# Designing a nanobody against a cell wall hydrolase

The target is a cell wall hydrolase from Rhodospirillales: MRCLALNVYFEARGEPLKGRYAVAAVTLNRVASPDFPNTICQVVLQGVEYGRDRCQFSWVCDGRSDHPSDVKAWRSARNVALNTLFRKPPDPTKGALCFHATRVRPAWSRVMVRVVRIGRHIYYRQPTTVAQDNHAPPS

The starting nanobody, numbered sequentially along its chain: EVQLVESGGGQVETGGSLRLSCQASGSVGLIFLIAWFRQRPGKEREFVATITIKSGRTTYGSSVKGRFTISRDNAKSTVYLQMNSLKPEDTAVYYCYAWLLRSTSWGQGTQVTVSS

This is the structural model for those sequences.
């Protein structure tokens, strides 16, 4: 629970409430994916063993305190994490694994499926993966 | 940082085959997926195929599906693109692309030329 709440706090405290739930959902969707680590803390801390600038969530490796000092934002992040883990609200990102700011166009967005814009971010999922078929280009 | 080196390009007749290789070095444990893109003359770079490194999930562009196969050898940090039934419209510079979620890396490209 703490790793999830910290990730929501540092990644999304400036986002609307739906955006905070979106970051929580992405974190859990990664845990469920065979292409990611299989625990919440491993997902949140992914890349730390490779040093600075290699962490998947920059707050983990930016050299700043990981103490959530904004009491209201921390309470919100904890409530989002708790509700996501135990009440299992509908996933606002419908299975997204990644996102980027609306002002950029990374090349990887062309190999993923755009799902939704929430706040200042666009969320993407993997294409549906079954046995190879005769069509299914990325969107 | 990840470095990518493509090889296996060249000239081949219509209907022929080529196998491209993409060897990765550096922080290869961080790679989420490897993709092949290509740039045909006068066109934008376009998606060809992807493979995720950990689980091996594959996806193909519609113009190459059924003809091209992407595969990986994680022990050698290498991804392959087997190109069969080649057509003149497959003539392009083929680029290897690594997505590490927070960062990306491109290879220098390898030319594939399919003659009539």

Every structure and binding effect described here is a computational prediction, not a measurement.

## 1. R57V and L101T

True or false: with R57V and L101T, predicted binding falls below that of the starting design, our first incumbent?

True, by a large margin. In CDR2, R57 hydrogen-bonds to target Q126 and rests against T129, which the shorter valine scarcely reaches. In CDR3, T101 keeps leucine's contact with target F36 but swaps packing on Q56 for a hydrogen bond. Binder T52 also loses hold of target D35. Either substitution could be responsible.

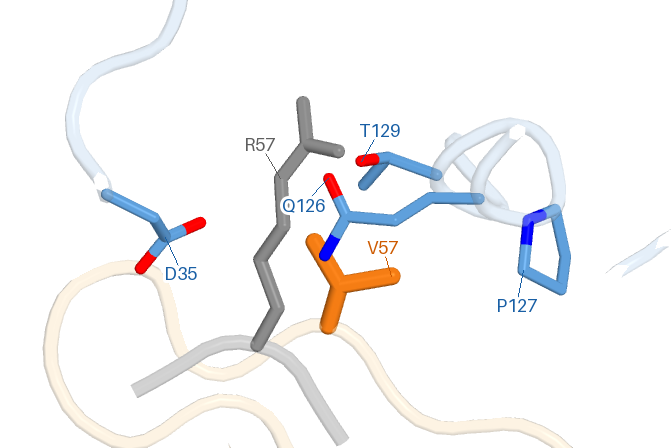
R57V near target D35, Q126, P127 and T129, with the old side chain gray, the new one orange and target residues blue. Here and below, any dashes link polar atoms that lie close in one sampled model; the description keeps to bonds found in a majority of the models.

## 2. T52V and L101K

True or false: the T52V/L101K variant is predicted to bind less tightly than the incumbent?

True, far less tightly, and no reliable bound structure emerges. Valine lacks the hydroxyl that CDR2's T52 offers target D35, while lysine brings charge where L101 lies against target F36 and Q56. Both are plausible costs.

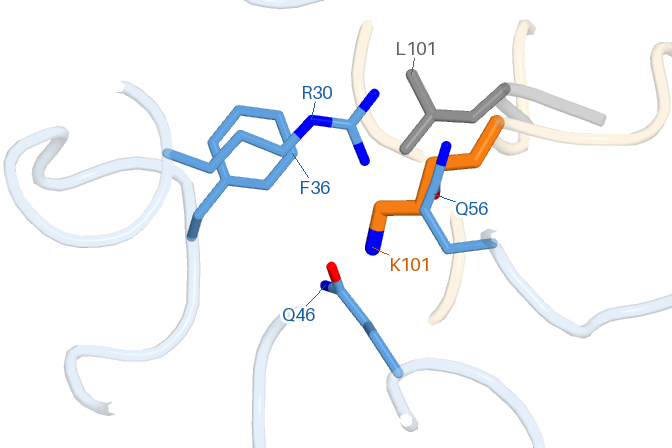
L101K with target R30, F36, Q46 and Q56.

## 3. T104E

Is T104E predicted to strengthen or weaken binding?

Strengthen it, and this variant becomes the incumbent. In CDR3, T104 has no consistent target contact, and glutamate only grazes target A107 and W108. Binder R102 gains a hydrogen bond to the target's C55 backbone, but that also appears in variant 1, so the contacts leave the improvement unexplained.

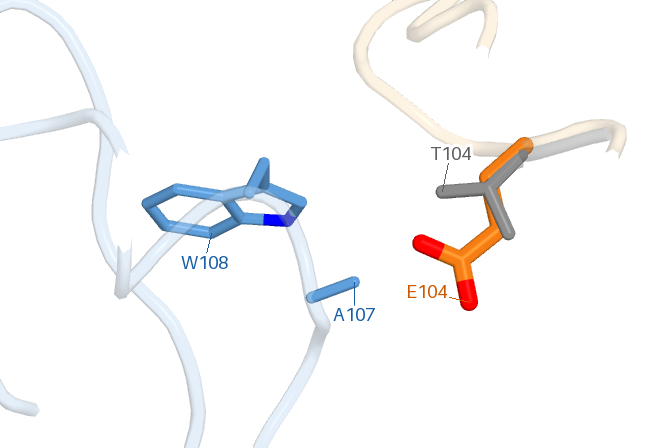
T104E beside target A107 and W108.

## 4. G29S and R102L

Are G29S and R102L a good or bad idea for binding?

A bad idea: predicted affinity drops. CDR1 position 29 only brushes target Y50 either way. In CDR3, L102 still packs against target C55, Q56 and S58 but cannot make arginine's hydrogen bond to the C55 backbone. Binder L100 also loses its backbone bond to target Q56. These losses may matter, though R102L is not isolated.

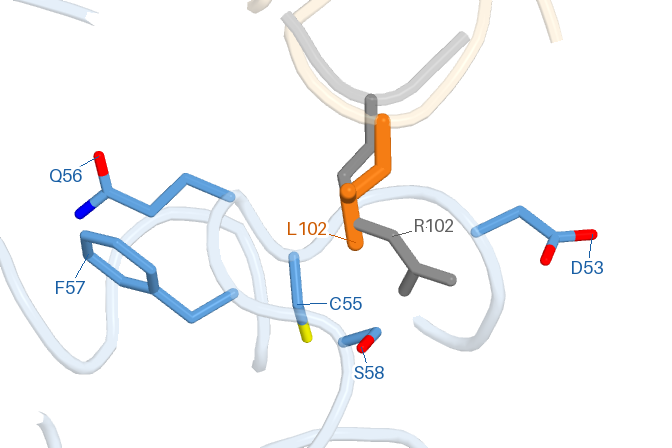
R102L with target D53, C55, Q56, F57 and S58.

## 5. L101V

What is the verdict on L101V: tighter, looser or the same?

Looser, by prediction. Valine touches target F36 and Q56 as leucine does, while binder K54 loses its hydrogen bond to the F36 backbone. The shorter side chain may fill this site less snugly.

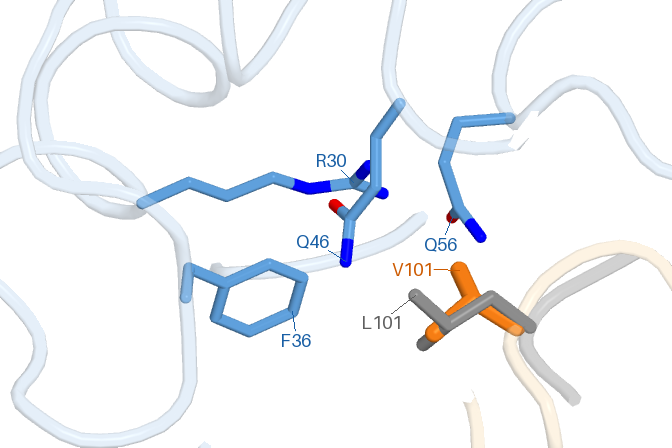
L101V with target R30, F36, Q46 and Q56.

## 6. G29P and E104D

How would you characterise predicted binding with G29P and E104D?

About unchanged, so the incumbent stays. Proline packs against target Y50, which glycine hardly touches. Aspartate keeps the negative charge at 104 and grazes target A107, but no longer W108. Both may be neutral, or their effects may cancel.

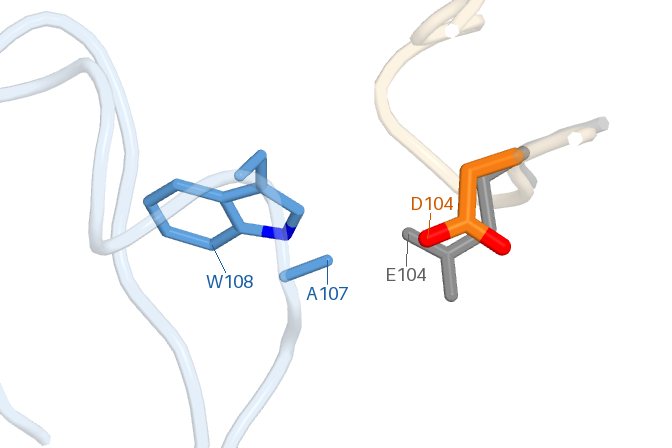
E104D beside target A107 and W108.

## 7. F32R and R102F

True or false: with F32R and R102F, predicted binding no longer matches the incumbent's?

True; it falls far short, with no dependable placement on the target. Arginine replaces the CDR1 ring lying against target D35 and F36, while F102 cannot supply the side-chain hydrogen bond to target C55. Either change could unsettle the interface.

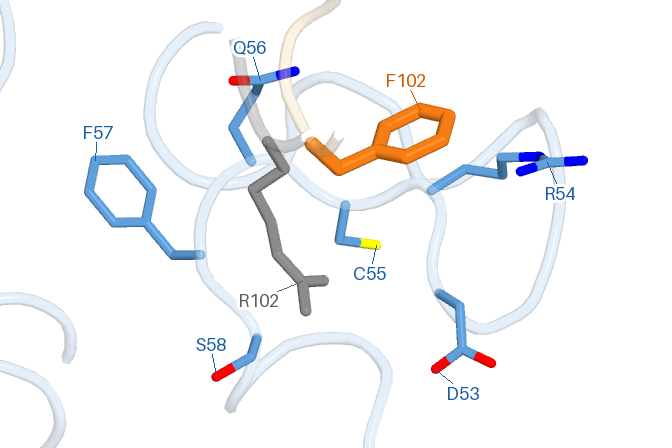
R102F, laid onto the earlier design's pose, with target D53, R54, C55, Q56, F57 and S58.

## 8. L100R and E104L

True or false: the L100R/E104L variant is expected to bind less tightly than the incumbent?

True, much less tightly. In CDR3, L100's backbone hydrogen-bonds to target Q56; R100 loses that bond and sits near target R54, suggesting charge repulsion. L104 gains packing on target A107, W108 and V111, but the binder shifts, and its F47 and T50 leave V111. New contacts may not repay the loss of established ones.

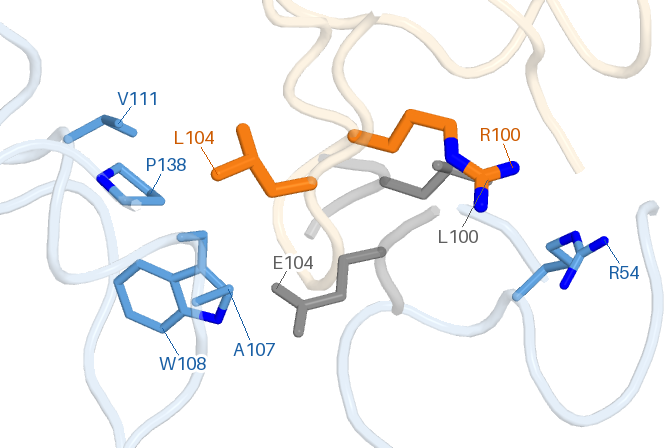
E104L and L100R with target R54, A107, W108, V111 and P138.

## 9. S55L

Is S55L predicted to strengthen or weaken binding?

Weaken it. In CDR2, S55 touches target P34 and hydrogen-bonds to D35 through both side chain and backbone. Leucine packs against both residues but makes neither bond. Binder R57 forms a salt bridge with D35 while leaving target Q126 and P127. This rearrangement, including the lost backbone bond, may explain the drop.

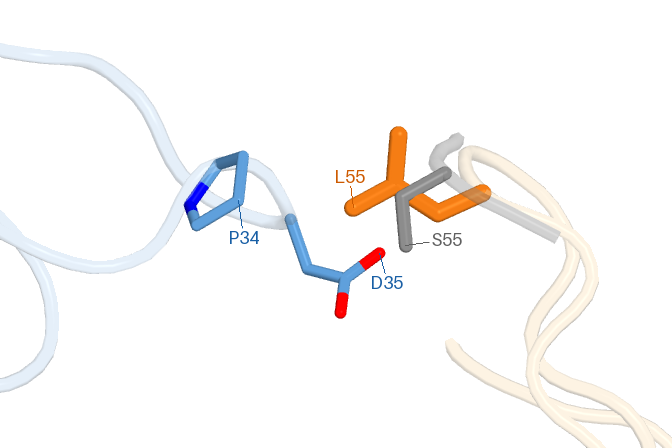
S55L beside target P34 and D35.

## 10. F32V and Y97R

Do F32V and Y97R look like a good or bad idea for binding?

A bad idea: predicted affinity falls sharply, and the bound arrangement is uncertain. Valine offers target D35 and F36 less surface than F32 does. Arginine replaces CDR3's Y97, which packs against target A107 and W108 and hydrogen-bonds to the W108 backbone. Losing either ring could be costly.

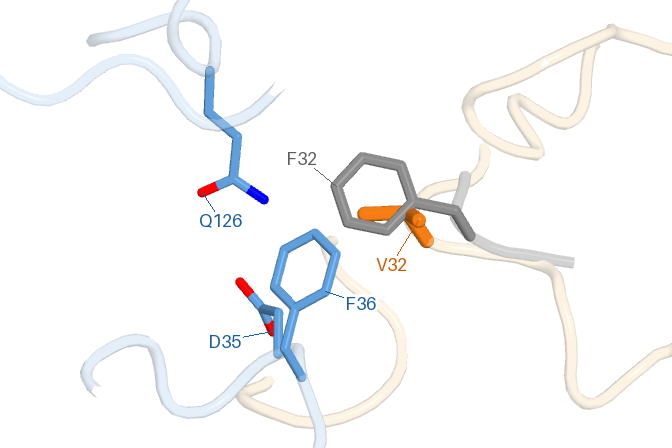
F32V with target D35, F36 and Q126.

## 11. F32L

Does F32L make binding tighter, looser or the same?

Looser, in the prediction. Leucine still packs against target D35 and F36, so the contact partners do not explain the drop. A broad, flat ring probably fits here better than a branched chain.

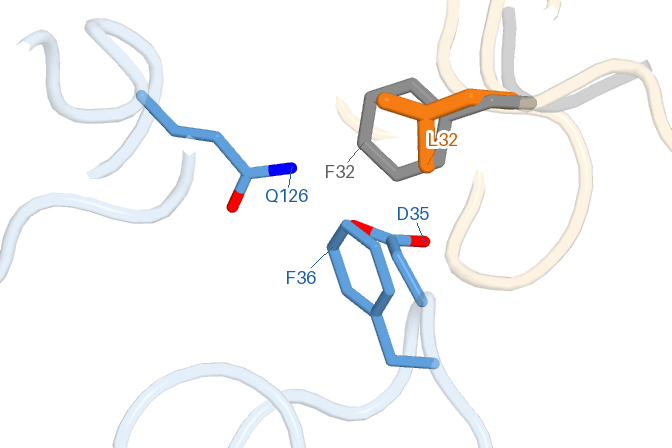
F32L with target D35, F36 and Q126.

## 12. S27K and Y97V

How is binding expected to respond to S27K and Y97V?

It is greatly impaired. In CDR1, the incumbent's S27 has no persistent contact, whereas lysine packs against target Y50 and hydrogen-bonds to its backbone. V97, however, loses tyrosine's hold on target A107 and W108, and the binder shifts. Losing Y97 is the likelier cause, though it is not isolated.

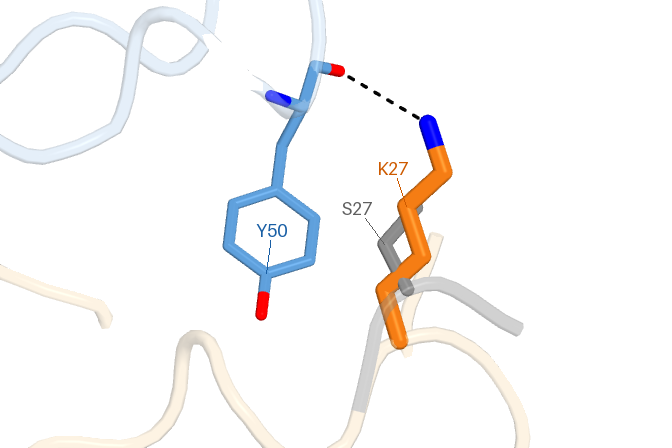
S27K beside target Y50.

## 13. L30E and R102L

True or false: with L30E and R102L, the binder is predicted to hold the target less well?

True, less well. In CDR1, L30 rests against target Y50 and R54; glutamate keeps the Y50 contact and forms a salt bridge with R54. L102 again lacks the hydrogen bond to target C55. Its presence in variant 4 too casts suspicion on R102L and leaves the salt bridge's value unknown.

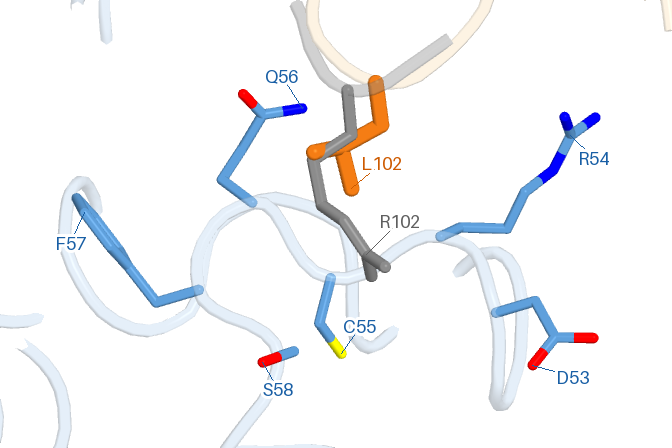
R102L with target D53, R54, C55, Q56, F57 and S58.

## 14. S55I

True or false: the S55I variant is predicted to bind less tightly than the incumbent?

False; binding is roughly equal, and the incumbent stays. Isoleucine packs against target P34 and D35 and, unlike leucine, preserves the backbone hydrogen bond to D35. Binder R57 again forms a salt bridge with D35. Serine's hydroxyl therefore seems dispensable, while the backbone bond may matter more.

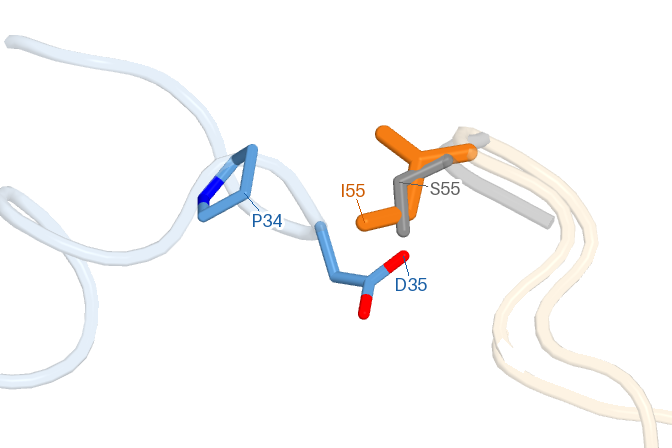
S55I beside target P34 and D35.

## 15. L33F and W99F

Are L33F and W99F predicted to strengthen or weaken binding?

Strengthen it, making this variant the incumbent. In CDR1, L33 scarcely reaches target V111, whereas F33 packs against W108, V111 and M112. In CDR3, F99 keeps tryptophan's contacts with target C98 and W108 but gives up M112. Binder F32 now also reaches target C98, M112 and Q126. The smaller ring at 99 may make room for its neighbours on this hydrophobic patch, but neither substitution can claim the credit alone.

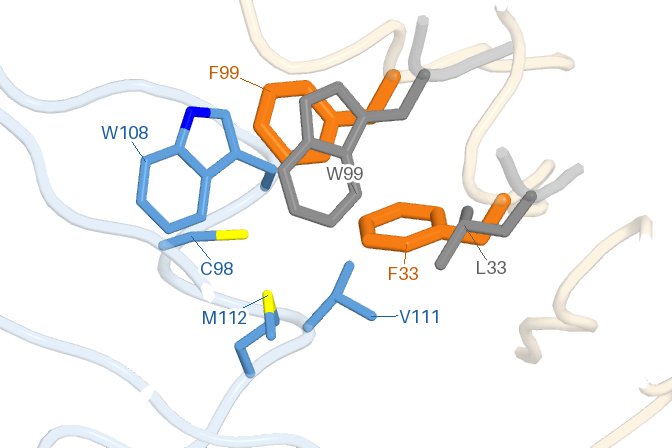
W99F and L33F with target C98, W108, V111 and M112.

## 16. F33R

Is F33R a good or bad idea for binding?

A bad idea: predicted affinity drops. Arginine hydrogen-bonds to target Q126 but abandons F33's packing on W108, V111 and M112. Binder F32 also loses target C98. A charged side chain seems ill suited to this nonpolar patch.

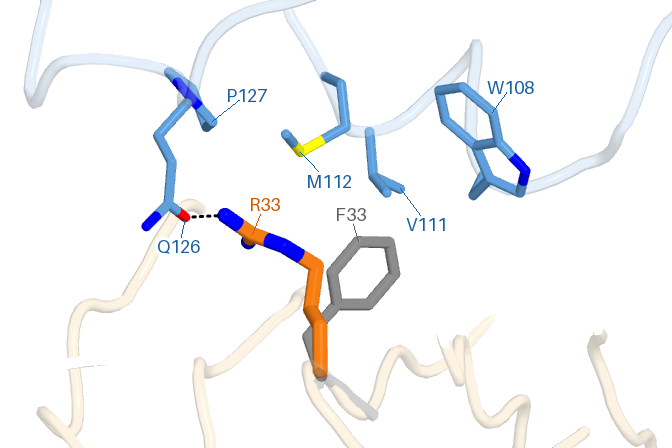
F33R with target W108, V111, M112, Q126 and P127.

## What this target wants

The best design is variant 15, carrying L33F, W99F and T104E. Its modelled interface is confident, and it is predicted to bind far better than the starting design.

Its sequence is: EVQLVESGGGQVETGGSLRLSCQASGSVGLIFFIAWFRQRPGKEREFVATITIKSGRTTYGSSVKGRFTISRDNAKSTVYLQMNSLKPEDTAVYYCYAFLLRSESWGQGTQVTVSS

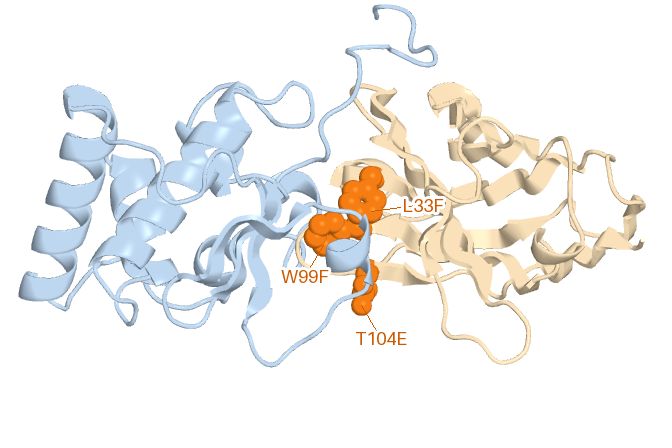
The final complex, with the target pale blue, the binder pale orange and side chains that differ from the start as orange spheres.

The predictions favor aromatic side chains at binder positions 32, 33, 97 and 99, covering target F36, C98, A107, W108, V111 and M112. Framework F37 and F47, never varied, add packing on target V111.

Along the target's loops, they favor leucine at binder 101 against F36 and Q56, and serine or isoleucine at 55, keeping the backbone bond to D35. Binder T52, R57, L100 and R102 supply hydrogen bonds and seem worth retaining, although each was changed only in a pair. At 104, glutamate is favored over threonine for unclear reasons.

The predictions argue against smaller side chains at binder 32 or 101, arginine at 33, leucine at 55 and, more tentatively, replacing Y97 or placing positive charge at 100 beside target R54.